Engineer: The target is a PAZ domain-containing protein from Caenorhabditis remanei, possibly one domain of it, with this sequence: MNNSESLRHFLNRECPRWDLRNNIPLVNDRLASFGNLSVSFLHRPQRDPILGRIVIERFNAMDAYFWYRRCKKWMSIEDYFLVHYGYDVRYPKGYVCRLLPAEYKEADCEVGSDNLFPLEVLLINH
The starting minibinder, which is the first parent sequence, is: GETVEFTVKGERGATVLYNSVYELGFRVIKAGKESDDIWALIVEVESEEEKKRAEAIYKAFLALSDEEFEELYEKYN

Folding the sequences together gives this model.
Amino acid sequence: MNNSESLRHFLNRECPRWDLRNNIPLVNDRLASFGNLSVSFLHRPQRDPILGRIVIERFNAMDAYFWYRRCKKWMSIEDYFLVHYGYDVRYPKGYVCRLLPAEYKEADCEVGSDNLFPLEVLLINH
Amino acid sequence: GETVEFTVKGERGATVLYNSVYELGFRVIKAGKESDDIWALIVEVESEEEKKRAEAIYKAFLALSDEEFEELYEKYN
């Protein structure tokens, strides 16, 4: 529909070597300098884009967890995306991102399920 | 907002600490495994007073006896 690119492609252009863990603070400073970006998601393409600031977290989709209070269990972001969205994360060792301000919250999910995304699912709209 | 980060050993410890801060009104904005046996919980704080309160909860958690820990674990799990 509009001009969009994956966050990975955007970072490859704007933040060389963004994937090195030591660079995360510098990458987040650079992302903050762009302010709110128009963001769409691969796992829910019918939803309207949202405006937000992107923050990269040091945890991978397979290692980032939230407490799923309904089942009294820790659930990884990778598992959550498969179970709830049917989305099989392609890069489980890829970072997760937060989108600020947090716009989604499920009553039974305490951390991350509404505010943490595998980096691979974010699209930047221009 | 500001954050504080707490490290804790094991999934059981993460469960107890998470629920202890949650019940006292704190938001854990992310959790993750640093290794198979080490977890990190990142807690959002809005003031220096909240930071001190969150740190006090963590210190109390670290001081739990085995009996106190098991009691809390069964409460939350």
């Amino acid at each position: 529909m509009n001009n969009s690119e994956s966050l990975r492609h955007f970072l490859n252009r704007e933040c060389p070597r963004w994937d090195l863990r030591n660079n995360i603070p510098l990458v987040n400073d650079r992302l903050a300098s762009f302010g709110n970006l128009s963001v769409s998601f691969l796992h829910r393409p019918q939803r309207d884009p949202i405006l937000g600031r992107i923050v990269i977290e040091r945890f991978n989709a397979m290692d980032a967890y939230f407490w799923y209070r309904r089942c009294k269990k820790w659930m990884s972001i990778e598992d959550y995306f498969l179970v709830h969205y049917g989305y099989d994360v392609r890069y489980p060792k890829g970072y997760v991102c937060r989108l600020l301000p947090a716009e989604y919250k499920e009553a039974d999910c305490e951390v991350g399920s509404d505010n943490l995304f595998p980096l691979e699912v974010l699209l930047i709209n221009h | 907002g500001e954050t504080v980060e707490f490290t804790v050993k094991g999934e059981r410890g993460a469960t107890v600490l998470y629920n202890s801060v949650y019940e006292l009104g704190f938001r854990v904005i992310k959790a993750g495994k640093e290794s198979d046996d080490i977890w990190a919980l990142i807690v959002e704080v809005e003031s220096e007073e909240e930071k001190k309160r969150a740190e006090a909860i963590y210190k109390a958690f670290l001081a739990l006896s085995d009996e106190e820990f098991e009691e809390l674990y069964e409460k939350y799990n």

Analyst: Everything we discuss here is computed: the structures are models, and each mutation is labelled by how a structure prediction model rates the interface, not by an assay, so real binding remains unknown.

Engineer: Take Arg27Leu first, in the loop before the binder's strand 2. What does it do?

Analyst: It is predicted to be harmless, with no real change in either direction, so the parent sequence stays as it is. The binder's Arg27 sits close to the target's Lys105, and both are positively charged. Leu27 removes that like-charge pair and only grazes the target's Glu110. Probably the repulsion is too weak to matter much, and the leucine finds little to replace it.

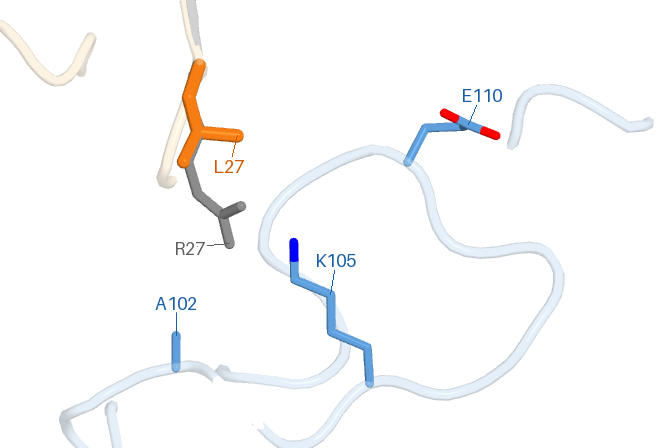
Arg27Leu in close-up, with the old side chain in gray, the new one in orange and the target's Ala102, Lys105 and Glu110 in blue. The close-ups each come from a single predicted structure, whose polar contacts are dashed; the discussion ignores those that don't recur across predictions.

Engineer: Now Glu34Phe, on strand 2. How does this mutant compare with the parent sequence?

Analyst: The two rank about level, so Glu34 stays. In the parent sequence, Glu34 forms a salt bridge with the target's Arg58 and also packs against the target's Phe59. Phe34 gives up the salt bridge but keeps the packing. Nearby, the binder's Lys30 gains contact with Phe59 and Leu116 of the target, and the binder's Ala31 with the target's Tyr65. A plausible reading is that the added nonpolar contact roughly pays for the lost charge pair.

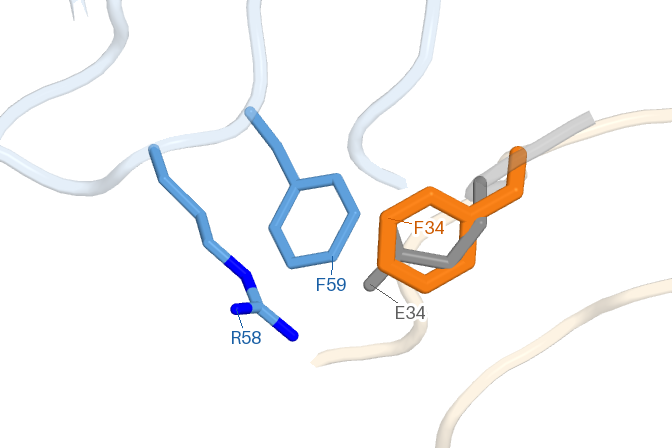
Glu34Phe in close-up, with the target's Arg58 and Phe59.

Engineer: Next is Thr15Asn, on helix 1. Does the interface tolerate it?

Analyst: No, the mutation is predicted to be strongly harmful, and it is dropped. Thr15 packs on the target's Trp67 and hydrogen-bonds to the target's Trp74. With Asn15 the model no longer places the binder reliably, so there are no new contacts to interpret. One likely factor is polarity: asparagine lacks threonine's methyl group, which suits an aromatic surface such as Trp67.

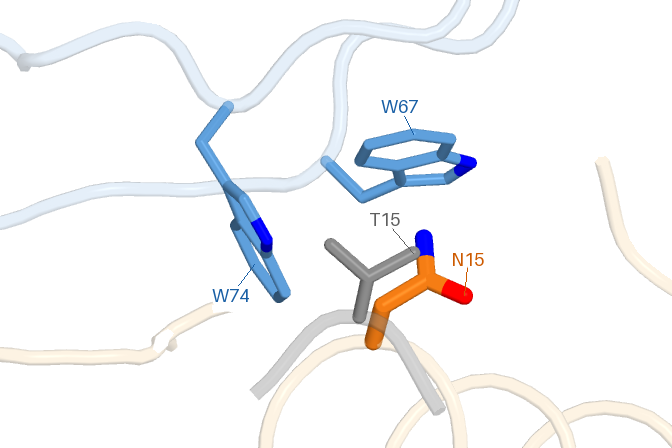
Thr15Asn in close-up, with the target's Trp67 and Trp74.

Engineer: Back to position 34, this time with Glu34Leu. What happens?

Analyst: Predicted affinity rises, and this mutant becomes the parent sequence. Like Phe34, Leu34 loses the salt bridge with the target's Arg58 and keeps packing on the target's Phe59. A nonpolar side chain seems well suited to that aromatic neighbor. The listed contacts do not show why leucine does better than phenylalanine here; its smaller size may help.

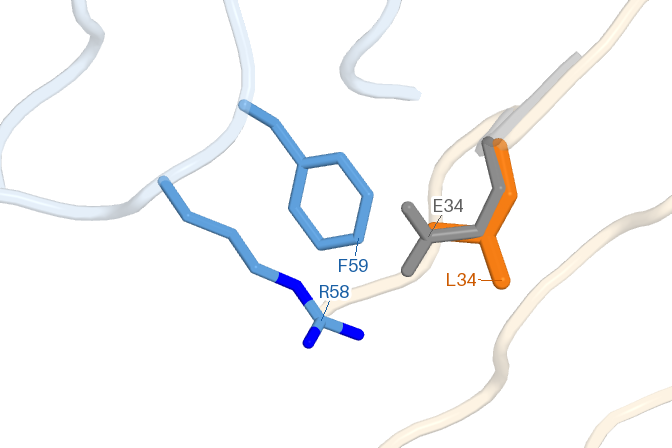
Glu34Leu in close-up, with the target's Arg58 and Phe59.

Engineer: With Leu34 in place, consider Glu5Arg on strand 1. What is the effect?

Analyst: The predicted effect is strongly negative, so Glu5 is kept. Glu5 makes a salt bridge with the target's Arg58, while Arg5 makes no lasting contact with the target at all. Charge offers a simple explanation: the mutation swaps an attractive partner for Arg58 for one that should repel it.

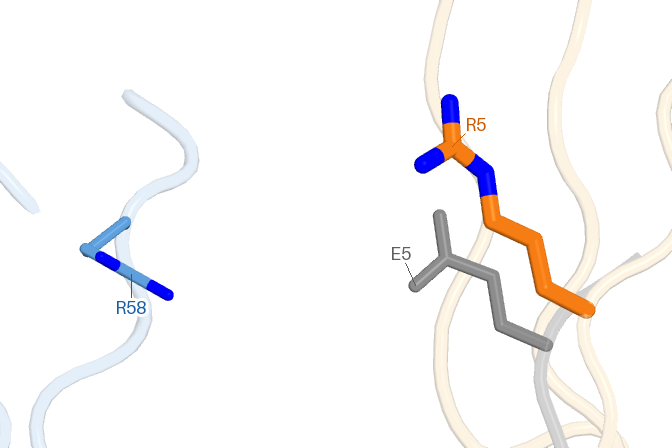
Glu5Arg in close-up, with the target's Arg58.

Engineer: The next mutant carries three mutations together: Glu5Asp on strand 1, Asn19Lys on helix 1 and Trp39Glu on strand 3. How does it fare?

Analyst: It is predicted to be strongly harmful, and none of the three is carried forward. Before the change, the binder's Glu5 pairs with the target's Arg58, Asn19 hydrogen-bonds to the target's Arg69, and Trp39 packs on the target's Tyr65 and Trp74. The mutant has no trustworthy placement on the target, so its contacts cannot be read. Lys19 would bring a positive charge near Arg69, and Glu39 would put a charge where an aromatic ring packs. Either could contribute, but the blame cannot be divided among the three.

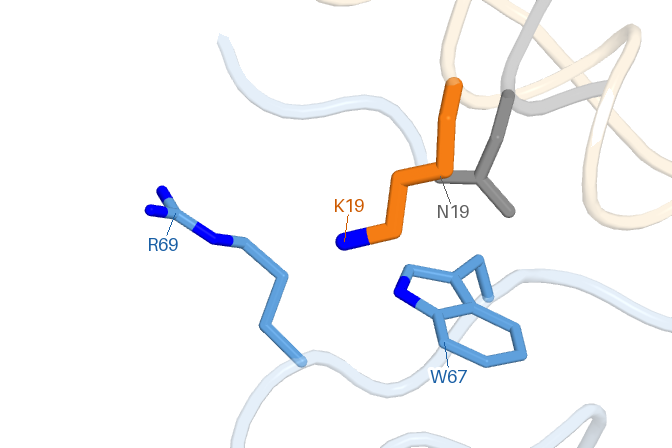
Asn19Lys in close-up, with the target's Trp67 and Arg69.

Engineer: Try Lys30Trp, on strand 2. What does the bulky aromatic do there?

Analyst: This mutation is predicted to be strongly helpful, and it joins Glu34Leu in the parent sequence. Lys30 forms a salt bridge with the target's Glu57 and packs along it. Trp30 loses the charge pair, still packs on Glu57, and reaches the target's Phe59 and Leu116 as well. Elsewhere, the binder's Leu41 now packs on the target's Trp74, and the binder's Glu44 forms a salt bridge with the target's Arg98. The gain probably comes largely from a broad nonpolar surface meeting nonpolar neighbors.

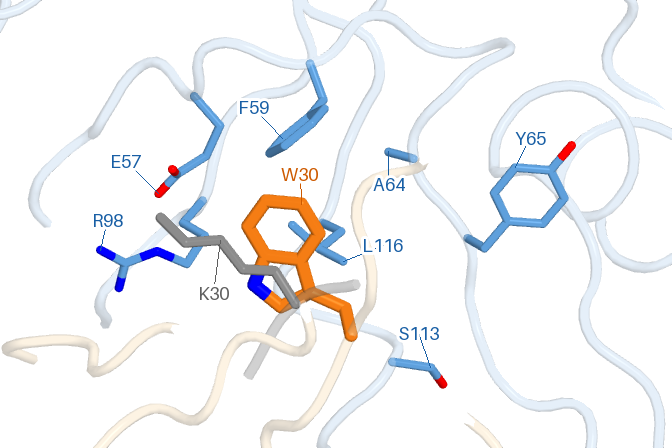
Lys30Trp in close-up, with the target's Glu57, Phe59, Ala64, Tyr65, Arg98, Ser113 and Leu116.

Engineer: Now a loop residue, with Ser47Asn. Does it matter?

Analyst: Yes, and badly: predicted affinity falls a long way, so Ser47 stays. Neither Ser47 nor Asn47 has a stable contact with the target, yet the interface changes elsewhere. The binder's Trp30 loses its packing on the target's Glu57 and Leu116, and Leu41 loses the target's Trp74. Ile29 does gain contact with the target's Arg98. The lost packing fits the poor result, but the contacts do not explain how a change at position 47 brings it about.

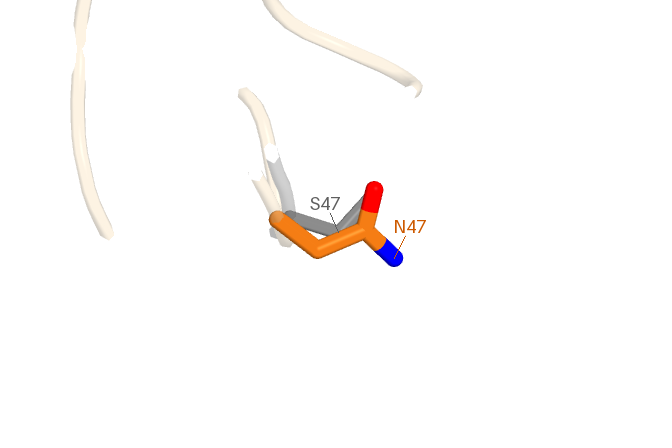
Ser47Asn in close-up, with the old binder laid onto the new pose and no target residue near enough to be drawn.

Engineer: What about Ile38Gln, on strand 3?

Analyst: It is predicted to be harmless, leaving the ranking about where it was, and the parent sequence is unchanged. Neither isoleucine nor glutamine holds a steady contact with the target at this position. That probably explains why swapping a nonpolar side chain for a polar one makes so little difference to the predicted interface.

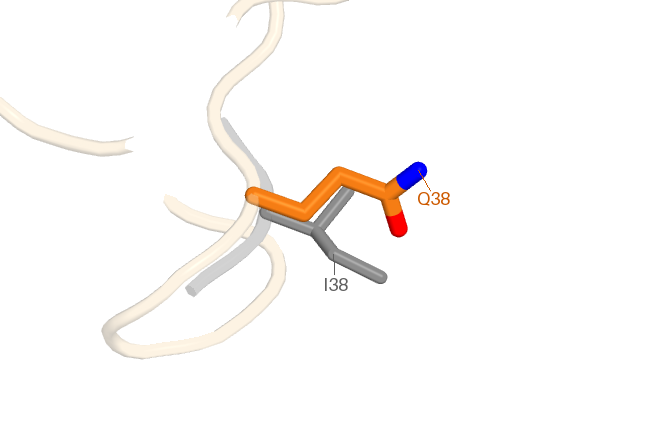
Ile38Gln in close-up, with no target residue near enough to be drawn.

Engineer: Position 27 again, now as Arg27Thr in the current parent sequence. Is it as forgiving as before?

Analyst: It is not: this mutant is predicted to be strongly harmful, and Arg27 remains. In this parent sequence Arg27 only grazes the target's Gly112, and Thr27 has no steady contact. The whole binder shifts on the target, though. Trp30 loses its packing on the target's Glu57 and Leu116, and Lys33 loses a backbone-to-backbone hydrogen bond with the target's Asp63. Two gains do not make up for this: Ile42 packs on the target's Phe59, and the backbone of Asn77 hydrogen-bonds to the target's Lys72. Why threonine should trigger the shift is not clear from the contacts. Leu27 was tested in an earlier parent sequence, so the two results are not directly comparable.

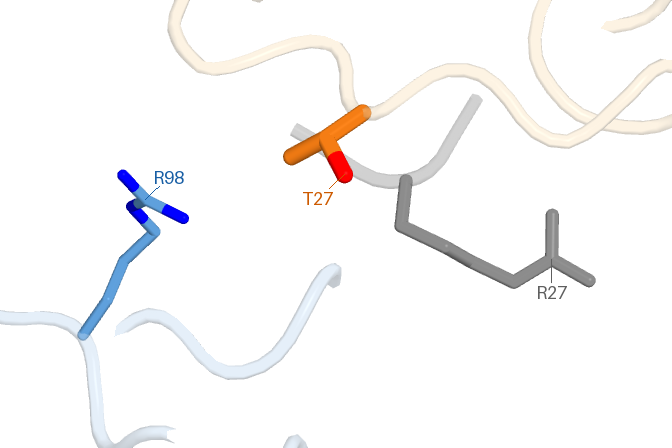
Arg27Thr in close-up, with the old binder laid onto the new pose and the target's Arg98 shown.

Engineer: Another triple mutant: Val28Asn in the loop before strand 2, with Arg53Lys and Ala60Ser, both on helix 2. What is the verdict?

Analyst: Together they are predicted to be helpful, and all three enter the parent sequence. Val28 lightly touches the target's Gly112 and Asn115; Asn28 lightly touches Ala102 and Ser113 instead. Positions 53 and 60 have no steady target contact before or after. The binder's Ile42 also gains packing on the target's Phe59, which may account for part of the improvement. Since the mutations were not separated, none can claim the credit.

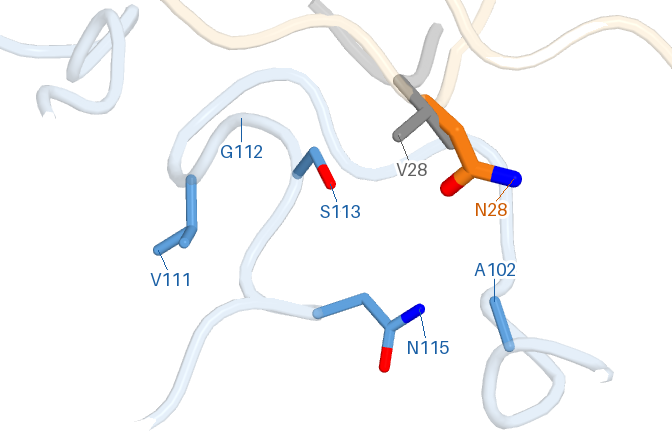
Val28Asn in close-up, with the target's Ala102, Val111, Gly112, Ser113 and Asn115.

Engineer: Next come Glu5Trp on strand 1, Thr15Trp on helix 1 and Ile29Arg on strand 2, all in one mutant. Do the larger side chains pay off?

Analyst: They do not; the combination is predicted to be strongly harmful and is set aside. Trp5 packs on the target's Phe59 but gives up the salt bridge between Glu5 and Arg58. Trp15 keeps its packing on the target's Trp67 but loses the hydrogen bond to Trp74. Arg29 makes only slight contact with the target's Glu110 and Val111, where Ile29 brushed Ser113. The binder also shifts: Tyr22 no longer packs on the target's Arg69, and Trp30 loses Phe59 and Ala64. A new hydrogen bond from the backbone of Glu11 to Trp74 does not rescue it. Crowding from the two added tryptophans is one possible cause, but the mutant cannot show which change does the damage.

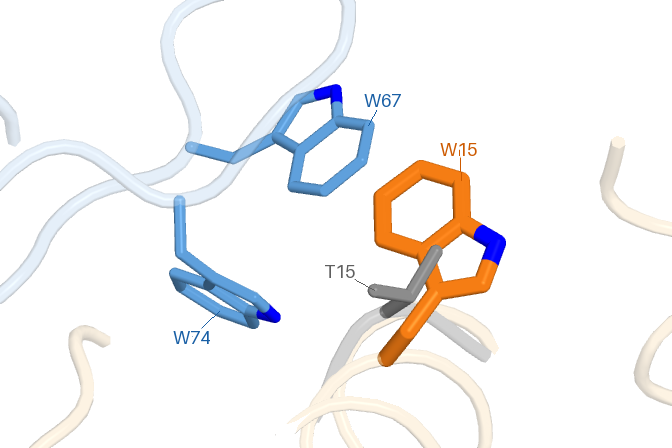
Thr15Trp in close-up, with the target's Trp67 and Trp74.

Engineer: Consider three neighbors on strand 2 changed at once: Trp30Tyr, Ala31Thr and Lys33Ser. How does that mutant rank?

Analyst: It ranks below the parent sequence, a plainly harmful prediction, so the original trio stays. Tyr30 still packs on the target's Glu57, Phe59, Ala64 and Leu116, and adds a hydrogen bond to Glu57. Thr31 keeps both the packing on Trp74 and the backbone pairing with Tyr65. Ser33 keeps its backbone pairing with Asp63 but loses side-chain packing on Asp63 and Tyr65, as expected for a shorter side chain. Away from the changes, Asn19 gains a hydrogen bond to the target's Arg69, while Leu41 loses Trp74. The lost packing may contribute, but no single mutation can be blamed.

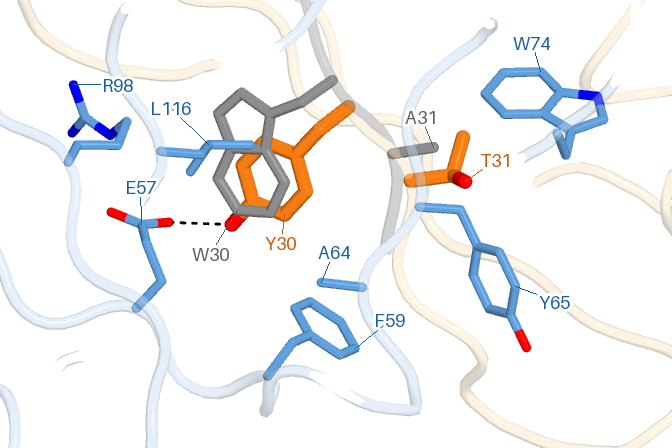
Trp30Tyr and Ala31Thr in close-up, with the target's Glu57, Phe59, Ala64, Tyr65, Trp74, Arg98 and Leu116.

Engineer: And Lys33Arg alone, on the same strand?

Analyst: Predicted affinity barely moves, so the mutation is neutral and Lys33 is retained. Arg33 keeps the backbone-to-backbone hydrogen bond with the target's Asp63 and forms a salt bridge with it. In exchange, it loses lysine's packing on Asp63 and Tyr65. Both side chains are positive beside a negative Asp63, which probably makes them near equivalents here.

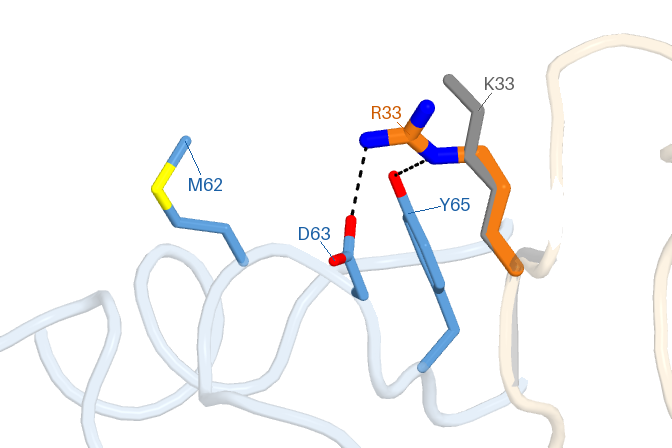
Lys33Arg in close-up, with the target's Met62, Asp63 and Tyr65.

Engineer: Strand 3 next, with Trp39Tyr. Can a smaller aromatic stand in?

Analyst: By prediction it can: the effect is negligible, and Trp39 stays in the parent sequence. Trp39 packs on the target's Tyr65 and Trp74, whereas Tyr39 has only a light touch on Tyr65. The binder's Lys33 loses its packing on Tyr65 too. These losses would suggest a penalty, so the contacts do not explain the neutral result.

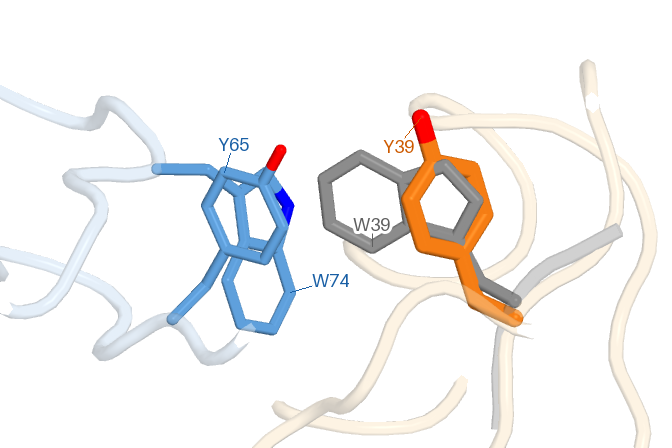
Trp39Tyr in close-up, with the target's Tyr65 and Trp74.

Engineer: What does Asn77Trp do, at the binder's C-terminal end?

Analyst: It is predicted to be harmless, with no meaningful gain, and Asn77 is kept. Asn77 lightly touches the target's Trp67 and Lys72; Trp77 touches only Lys72, and just as lightly. The larger aromatic surface probably has no effect because it finds no real packing partner.

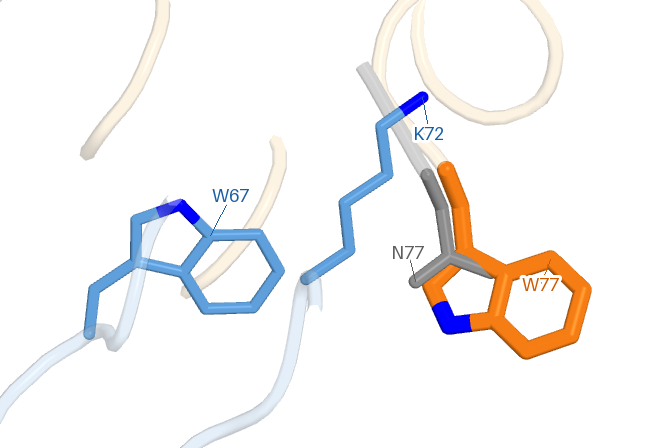
Asn77Trp in close-up, with the target's Trp67 and Lys72.

Engineer: And Ala40Gly, on strand 3?

Analyst: Again the predicted change is negligible, and the parent sequence keeps Ala40. Its small side chain only skims the target's Phe59, and Gly40 loses even that. So slight a contact probably contributes little to begin with.

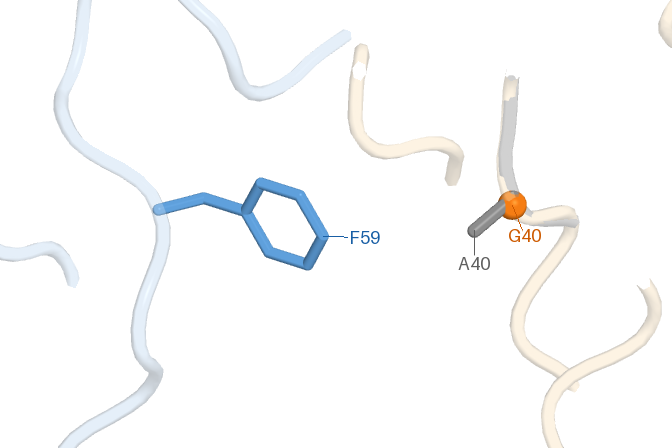
Ala40Gly in close-up, with the target's Phe59.

Engineer: Which sequence stands as the best, then?

Analyst: The mutant that took in Val28Asn, Arg53Lys and Ala60Ser, on top of Glu34Leu and Lys30Trp, is the overall best. It is predicted to be far better than the starting design, with a confidently modelled interface.
The final sequence is: GETVEFTVKGERGATVLYNSVYELGFRNIWAGKLSDDIWALIVEVESEEEKKKAEAIYKSFLALSDEEFEELYEKYN

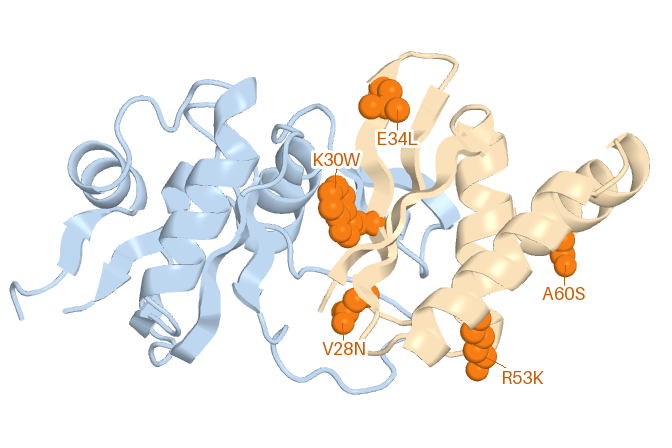
The whole final complex, with the target in pale blue, the binder in pale orange and the side chains that differ from the start as orange spheres.

Engineer: What, then, does this target want from a binder?

Analyst: The predictions favor a nonpolar, partly aromatic face on strand 2. Position 30 gives the clearest lesson: tryptophan, packed among the target's Glu57, Phe59, Ala64 and Leu116, far outranks lysine. Tyrosine there appears only in a weaker triple mutant, so its own effect is unknown. At position 34, leucine against Phe59 is favored over glutamate, while phenylalanine merely matches glutamate.

Charge matters where it meets a partner. Position 5 favors glutamate facing the target's Arg58, and arginine there is to be avoided. Position 33 accepts either lysine or arginine beside Asp63.

On helix 1, Thr15 is best kept against Trp67 and Trp74: asparagine alone is strongly harmful, and tryptophan fails in a combination. Glu11, Ala14 and Tyr18 also pack on Trp74, but they are never varied, so their importance is inferred from contacts alone. Position 39 accepts tryptophan or tyrosine; glutamate there appears only in a failed combination.

Finally, light contact does not mean freedom to change. Positions 38, 40 and 77 tolerate the single mutations tried, but Ser47Asn and Arg27Thr are both strongly harmful, with packing by Trp30 lost each time. The predictions favor keeping Ser47 and Arg27, and checking that any loop change leaves Trp30 in place.